# Minibinder mutations against a Bacteroidota 3-hydroxyacyl-ACP dehydratase

The target was 3-hydroxyacyl-ACP dehydratase from a Bacteroidota bacterium, an enzyme of fatty acid synthesis.

Target sequence: MKRISNPKINNEKMLIKGFYKIQKIRSHDSRISASIRLNPDHEVYKGHFPGQPVVPGVIQLQIVKEILEESLGQELHMGKVSSAKYLKIITPEKSGKLQITIDYQKTDEDAYKVNAIIGSGETIFTKVKMILK

The binder was a 65-residue miniprotein with this starting sequence: MKEFEIDGKRYVATFPNPEQPLKVAEVDEDGNELASITIFKNGSLLFDGDFEPSDEVFEKIIKLL

Structure prediction before any mutation:
């Protein structure tokens, strides 16, 4: 049973406090579908970049990790990133709501092979293949 | 150039140019680069070697942005 209204779910475990909020998360057959809302006023955008906020690729990887951790109830650590394709720039003003799809497969007792897509509607911003362990 | 150590591993952060505002490399005892991540201005990343940072290292990278 997973509820977005449960206050125990999120911000205290996030490495990037206040960057986003999970609105929905659903899990079925090793596929996770999540929707998130970005915080356009986050301090990261002051440095990245003044006058032109851009969601850093490193934060996009961290968001995928945190969503999988939340769904599995398990702490994970970044392993090798096999592929990260940043197809379109994500700006919080134009793309404040994102849909994230994670397909994962446990490769052995300690690791997950993860394929993730970050999008909004029919737009795909980012495709990631990585190991989380 | 900034240097830091986390969990016994040494890292060097450099700021190569405006199109690559940040590069973070794990280095050995002699300062040789073992692996790295380079951040580009458009938000994309380049990995070299087996760069597998802890959550604390990722947090440090984000703070250097």
């Amino acid at each position: 049973m997973k509820r977005i209204s449960n206050p125990k779910i999120n911000n205290e475990k996030m490495l990037i406090k206040g960057f986003y909020k999970i609105q929905k998360i659903r899990s079925h057959d090793s596929r996770i579908s999540a929707s998130i809302r970005l915080n356009p006023d986050h301090e990261v955008y002051k440095g990245h970049f003044p006058g032109q906020p851009v969601v850093p690729g490193v934060i996009q990887l961290q968001i995928v990790k945190e969503i999988l951790e939340e769904s599995l109830g398990q702490e994970l650590h970044m392993g090798k990133v096999s592929s990260a394709k940043y197809l379109k720039i994500i700006t919080p003003e134009k793309s404040g709501k994102l849909q994230i799809t994670i397909d994962y497969q446990k490769t052995d007792e300690d690791a997950y092979k993860v394929n993730a897509i970050i999008g909004s509607g029919e737009t795909i911003f980012t495709k990631v293949k990585m190991i989380l362990k | 150039m900034k240097e830091f150590e986390i969990d016994g591993k040494r890292y060097v952060a450099t700021f190569p140019n405006p199109e690559q505002p940040l590069k973070v490399a794990e280095v050995d005892e002699d300062g040789n680069e073992l692996a790295s991540i380079t951040i580009f201005k458009n938000g994309s990343l380049l990995f070299d070697g087996d760069f597998e940072p802890s959550d604390e290292v990722f947090e440090k990278i984000i703070k250097l942005l």

The site centred on the target helix carrying G57, V58, I59, L61, Q62 and K65. Around it lay target strands bearing M78, K80 and Y86, and loops bearing L15, I16, H48, F49, P56 and I89.

Nothing was measured in the lab: all structures and binding effects here were computed. Each mutant was made from, and compared with, the best design up to that point, called the parent.

## P to L at position 53

P to L at position 53 outperformed the starting design in silico by a wide margin. The proline in this binder loop had only grazed target M78, whereas leucine packed against both V58 and M78. Binder F58 traded target M78 for I59, and binder I62 lost target I16. The longer hydrophobic side chain probably filled this nonpolar patch better. The mutant became the parent.

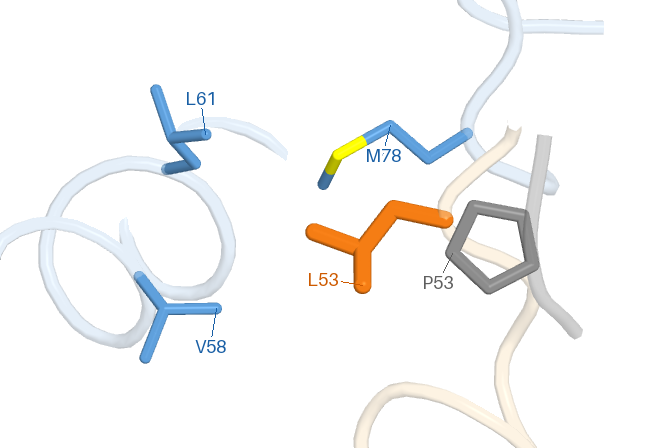
P to L at position 53 near target V58, L61 and M78, with the old side chain gray, the new one orange and target residues blue. Only one of the repeated predictions is pictured each time, with dashes for its possible hydrogen bonds; the discussion ignores those that don't recur across predictions.

## I to F at position 62

I to F at position 62, in the binder helix, ranked worse. Isoleucine had rested on target L15 and I59; phenylalanine kept I59 but exchanged L15 for I16 and H42. Binder L65 moved from target H48 to I59, and binder D50 lost its salt bridge to target K80. The ring may have been too bulky to fit without disturbing other contacts.

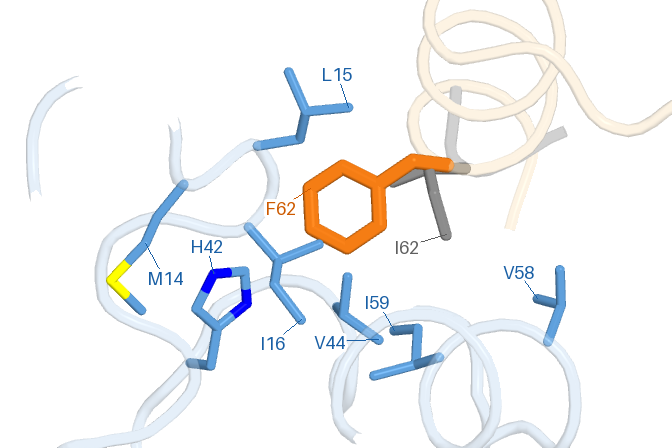
I to F at position 62, with target L15, I16, H42 and I59.

## D to R at position 55

Predicted binding was weaker with D to R at position 55. This helix aspartate had formed a salt bridge with target K65, while also lying near the like-charged E75. Arginine gave up the bridge and lay against target L15, and binder I62 regained target I16. Pairing with the lysine apparently mattered more than relieving repulsion from the glutamate.

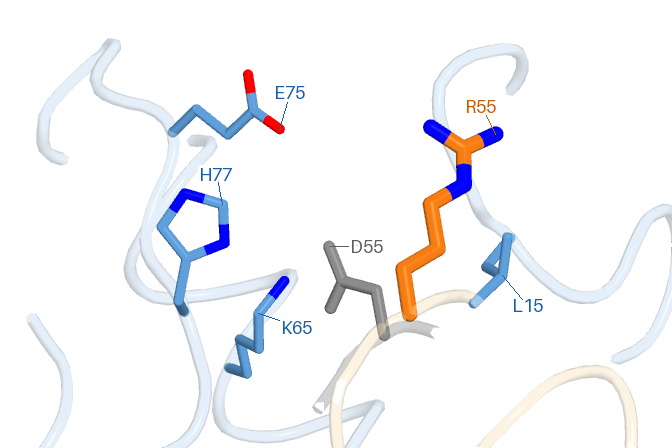
D to R at position 55, with target L15, K65 and E75.

## I to H at position 39

I to H at position 39 was predicted to improve binding. Isoleucine on this binder strand had made only glancing contact with target H48, while histidine packed on target V58. Its compact, flat ring plausibly helped cover the valine that binder L53 also touched. The mutation was carried forward in the new parent.

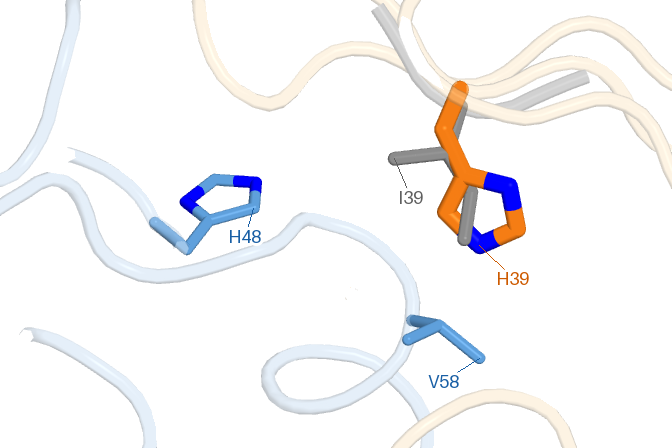
I to H at position 39, with target H48 and V58.

## P to Y at position 21

The mutant with P to Y at position 21 underperformed in silico. Proline in this binder loop had leaned on target F49. Tyrosine kept that contact and added packing and a hydrogen bond with target H48, so the contacts did not explain the result. Proline's rigidity may have helped shape the loop.

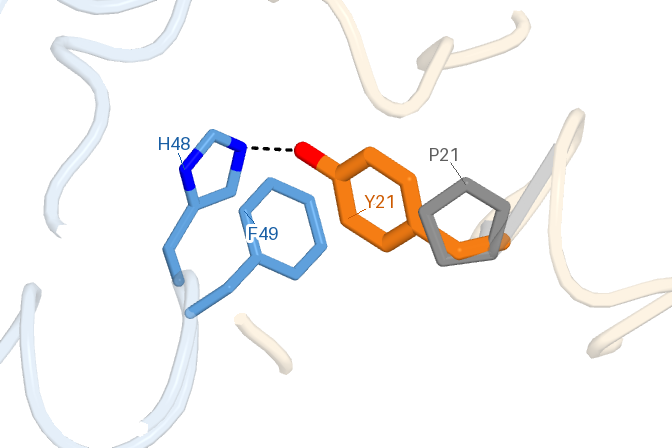
P to Y at position 21, with target H48 and F49.

## N to A at position 42

N to A at position 42 was predicted to be deleterious. Both side chains touched target I89, leaving no clear explanation at the interface. Asparagine adopts turn conformations more readily than alanine, which could have mattered in the loop leading into the binder's strand at G43.

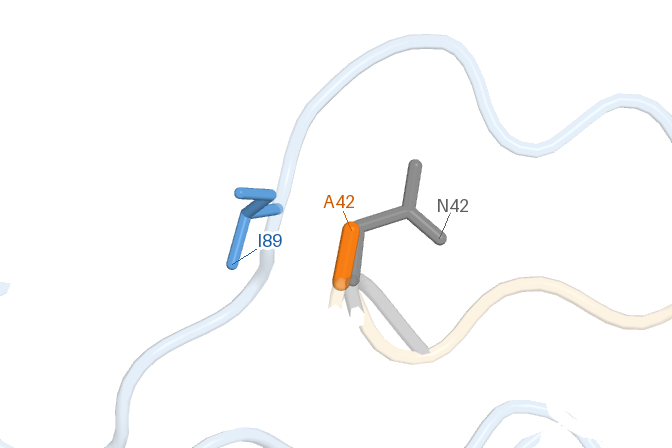
N to A at position 42, with target I89.

## G to A at position 43

G to A at position 43 was predicted to be neutral. Alanine preserved the glycine's backbone hydrogen bond with the backbone of target G57, and its methyl group touched target P56. There appeared to be room for a small side chain, but no evident reward. The parent kept glycine.

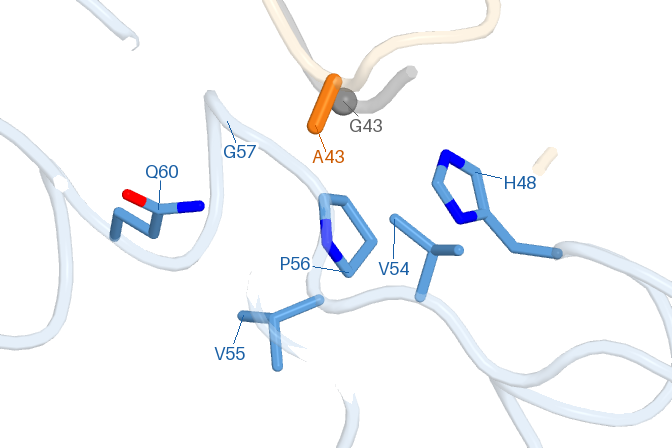
G to A at position 43, with target P56 and G57.

## L to P at position 45

L to P at position 45 ranked far worse. From the same binder strand, leucine had packed against target G57, V58, L61 and Y86; proline reached only G57 and Y86. Proline also lacks a backbone NH and fits strands poorly, so it probably distorted this segment as well as withdrawing from the target helix.

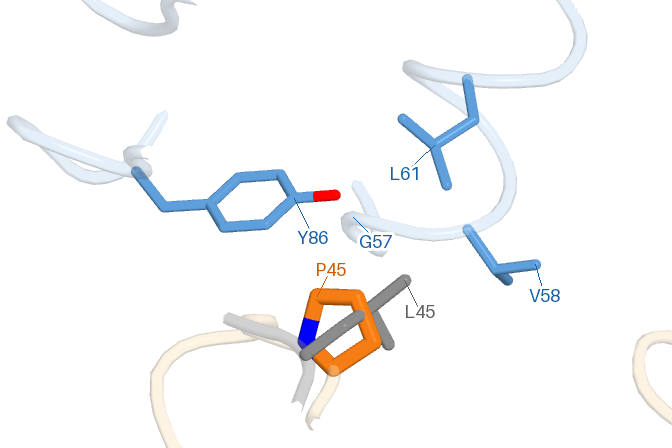
L to P at position 45, with target G57, V58, L61 and Y86.

## L to F at position 53

L to F at position 53 was predicted to impair binding. Like leucine, phenylalanine contacted target V58 and M78. Binder D50 gained packing on target K80, and binder E52 packed on target G79 and formed a salt bridge with K133, but binder F58 lost target L15. The larger ring may have shifted the binder toward those peripheral contacts at the expense of hydrophobic fit.

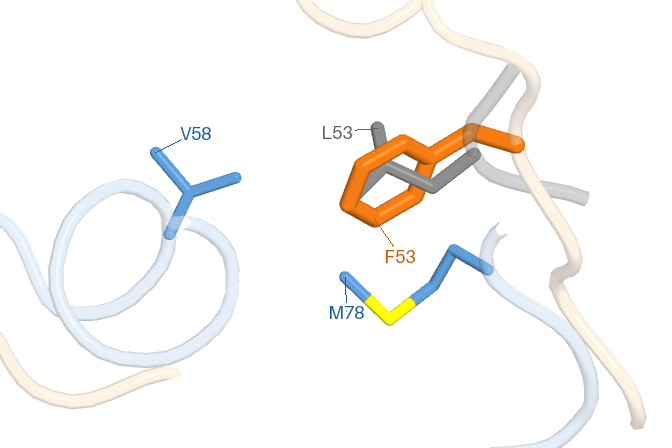
L to F at position 53, with target V58 and M78.

## L to Q at position 45

With L to Q at position 45, the design ranked worse than its parent. Glutamine still packed on target G57 and Y86, and hydrogen-bonded to Y86 and the V58 backbone, but lost leucine's packing on V58 and L61. The new bonds probably did not repay the cost of placing a polar amide in hydrophobic surroundings.

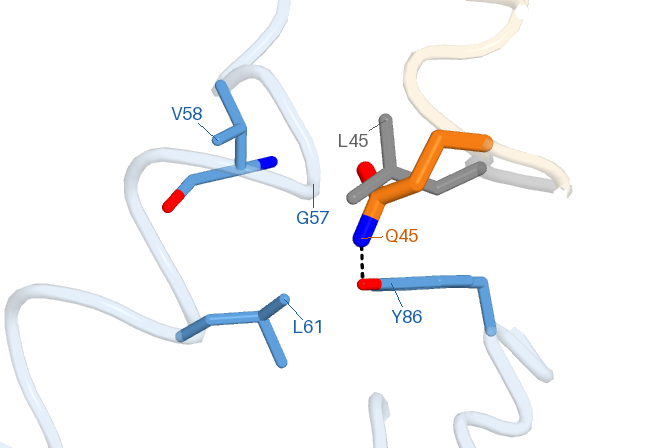
L to Q at position 45, with target G57, V58, L61 and Y86.

## F to L at position 58

F to L at position 58 gave weaker predicted binding. The phenylalanine on the binder helix had spanned target L15, I16, V58, I59 and Q62. Leucine retained only V58 and Q62, and binder E59 also lost target L15. Although hydrophobic, leucine seemed too small to bridge the target's helix and the adjoining loop.

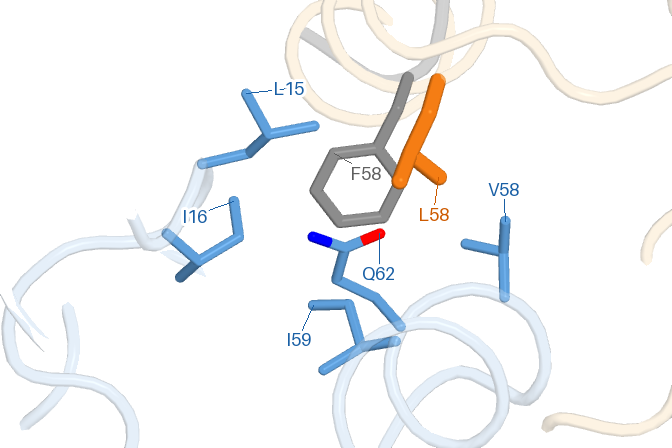
F to L at position 58, with target L15, I16, V58, I59 and Q62.

## S to Y at position 44

S to Y at position 44 was predicted to be strongly deleterious. Serine on the binder strand had sat against target Y86. Tyrosine did too, and added a hydrogen bond to that residue's backbone. No lost contact accounted for the drop, though a large ring may have been hard to accommodate where the chains lay so close.

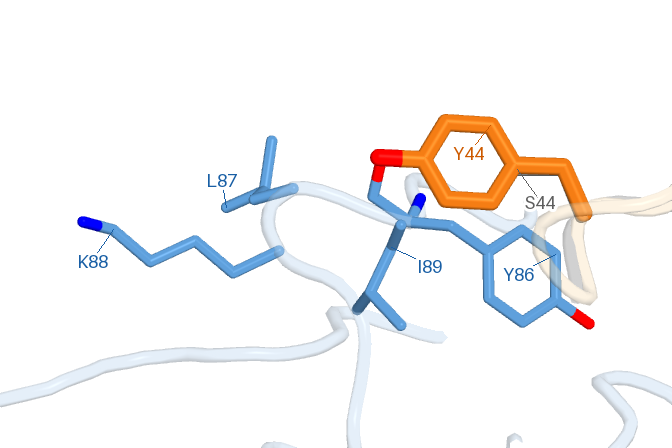
S to Y at position 44, with target Y86, L87, K88 and I89.

## L to T at position 65

Predicted binding was much weaker after L to T at position 65. The binder's C-terminal leucine had packed on target H48 and P56, while threonine touched only H48. Binder L45 also lost target L61. The shorter, more polar side chain probably left P56 uncovered and loosened this end of the interface.

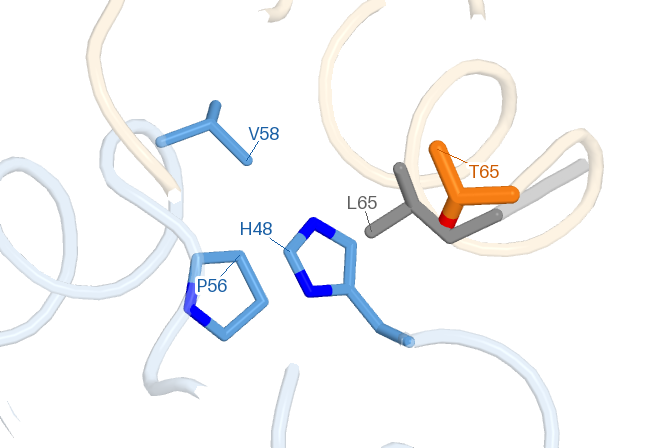
L to T at position 65, with target H48, P56 and V58.

## F to W at position 58

F to W at position 58 underperformed badly in silico. Tryptophan kept target V58 and Q62, reached M78 and hydrogen-bonded to the V58 backbone, but abandoned L15, I16 and I59. Binder D55 gained a hydrogen bond to target H77, while binder L53 lost target V58 and binder E59 lost target L15. With the smaller leucine giving up the same patch, phenylalanine appeared to have the best-matched size and shape.

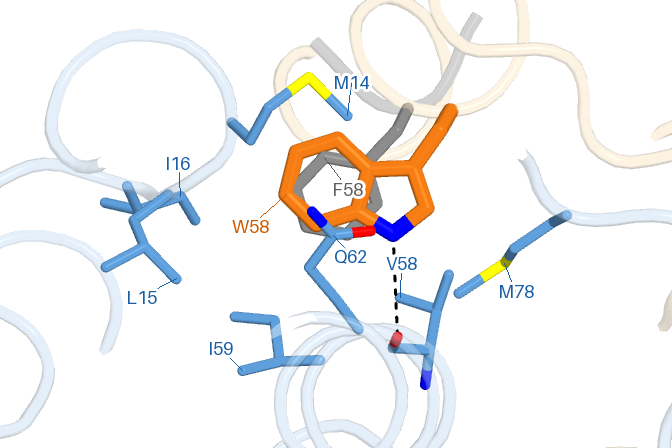
F to W at position 58, with target L15, I16, V58, I59, Q62 and M78.

## L to V at position 45

L to V at position 45 ranked better and became the parent. Valine kept target G57, V58 and Y86 but no longer reached L61, so contacts alone did not explain the gain. Its branched shape favors strands and may have steadied this one. Unlike proline and glutamine, it preserved packing on target V58, suggesting that this contact mattered more than L61.

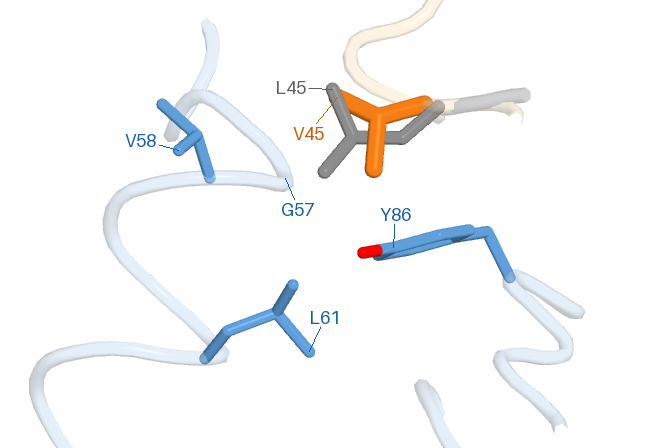
L to V at position 45, with target G57, V58, L61 and Y86.

## H to Y at position 39

H to Y at position 39 was predicted to impair binding severely. Tyrosine packed on target V58 as histidine had, but binder V45 lost its own contact with that residue. The larger ring may have crowded out its neighbor, again pointing to the value of contact between binder position 45 and target V58.

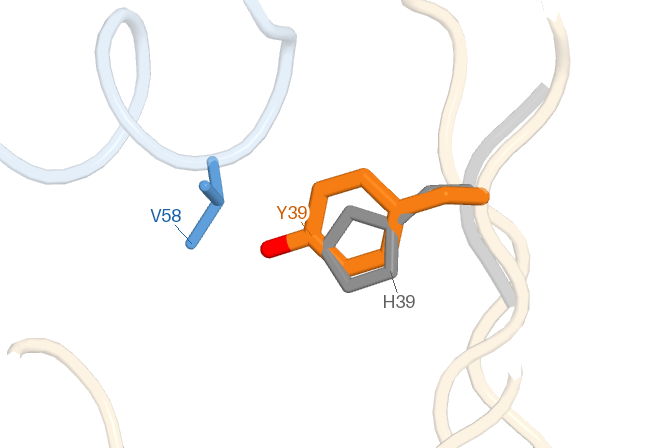
H to Y at position 39, with target V58.

## L to P at position 46

L to P at position 46 ranked much worse than the parent. Neither side chain made a lasting contact with the target, so the effect was presumably indirect. Proline likely disrupted the binder strand that presented V45 and F47 on either side of it.

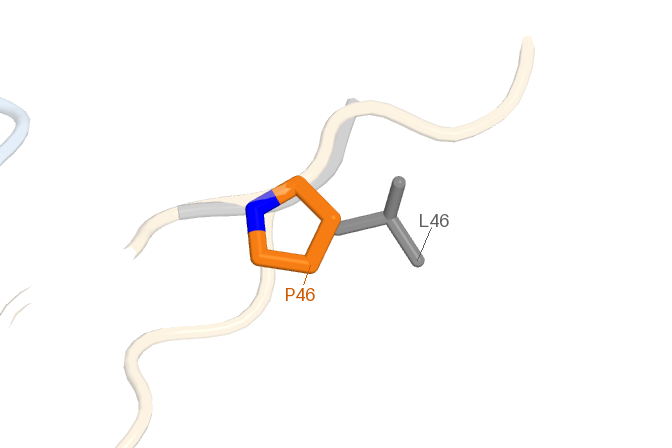
L to P at position 46, with no target residue near enough to be drawn.

## The resulting design

The best design carried P to L at position 53, I to H at position 39 and L to V at position 45. It ranked far better than the start, and its interface was predicted with confidence.

Final sequence: MKEFEIDGKRYVATFPNPEQPLKVAEVDEDGNELASITHFKNGSVLFDGDFELSDEVFEKIIKLL

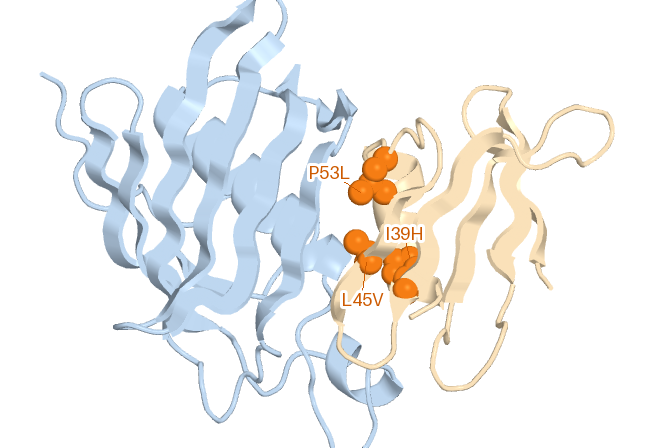
The whole final complex, with the target pale blue, the binder pale orange and side chains differing from the start as orange spheres.

## What this target wants from a binder

The predictions favored closely fitted packing around target V58, supplied by binder H39, V45, L53 and F58. Among the residues tried, that meant a compact ring at 39, a small branched hydrophobe at 45, leucine at 53 reaching target M78, and phenylalanine at 58 extending to target L15, I16 and I59.

Around this core, they favored binder I62 on target I59, binder L65 on target H48 and P56, and an acidic binder residue at 55 facing target K65. Binder P21, N42 and the small S44 were better left unchanged, while position 43 accepted glycine or alanine with its backbone bond to target G57 intact. Binder F47 on target L61 and V81, binder K41 on target F49, and the salt bridge from binder D50 to target K80 also featured in the modelled interface but were never varied.

The predictions disfavored proline in the binder strand at 45 or 46, polar replacements at 45 or 65, charge reversal at 55, a smaller side chain at 58, and larger aromatics at 21, 39, 44, 53, 58 or 62. Extra hydrogen bonds were no guarantee of stronger predicted binding, particularly when they came at the cost of hydrophobic packing.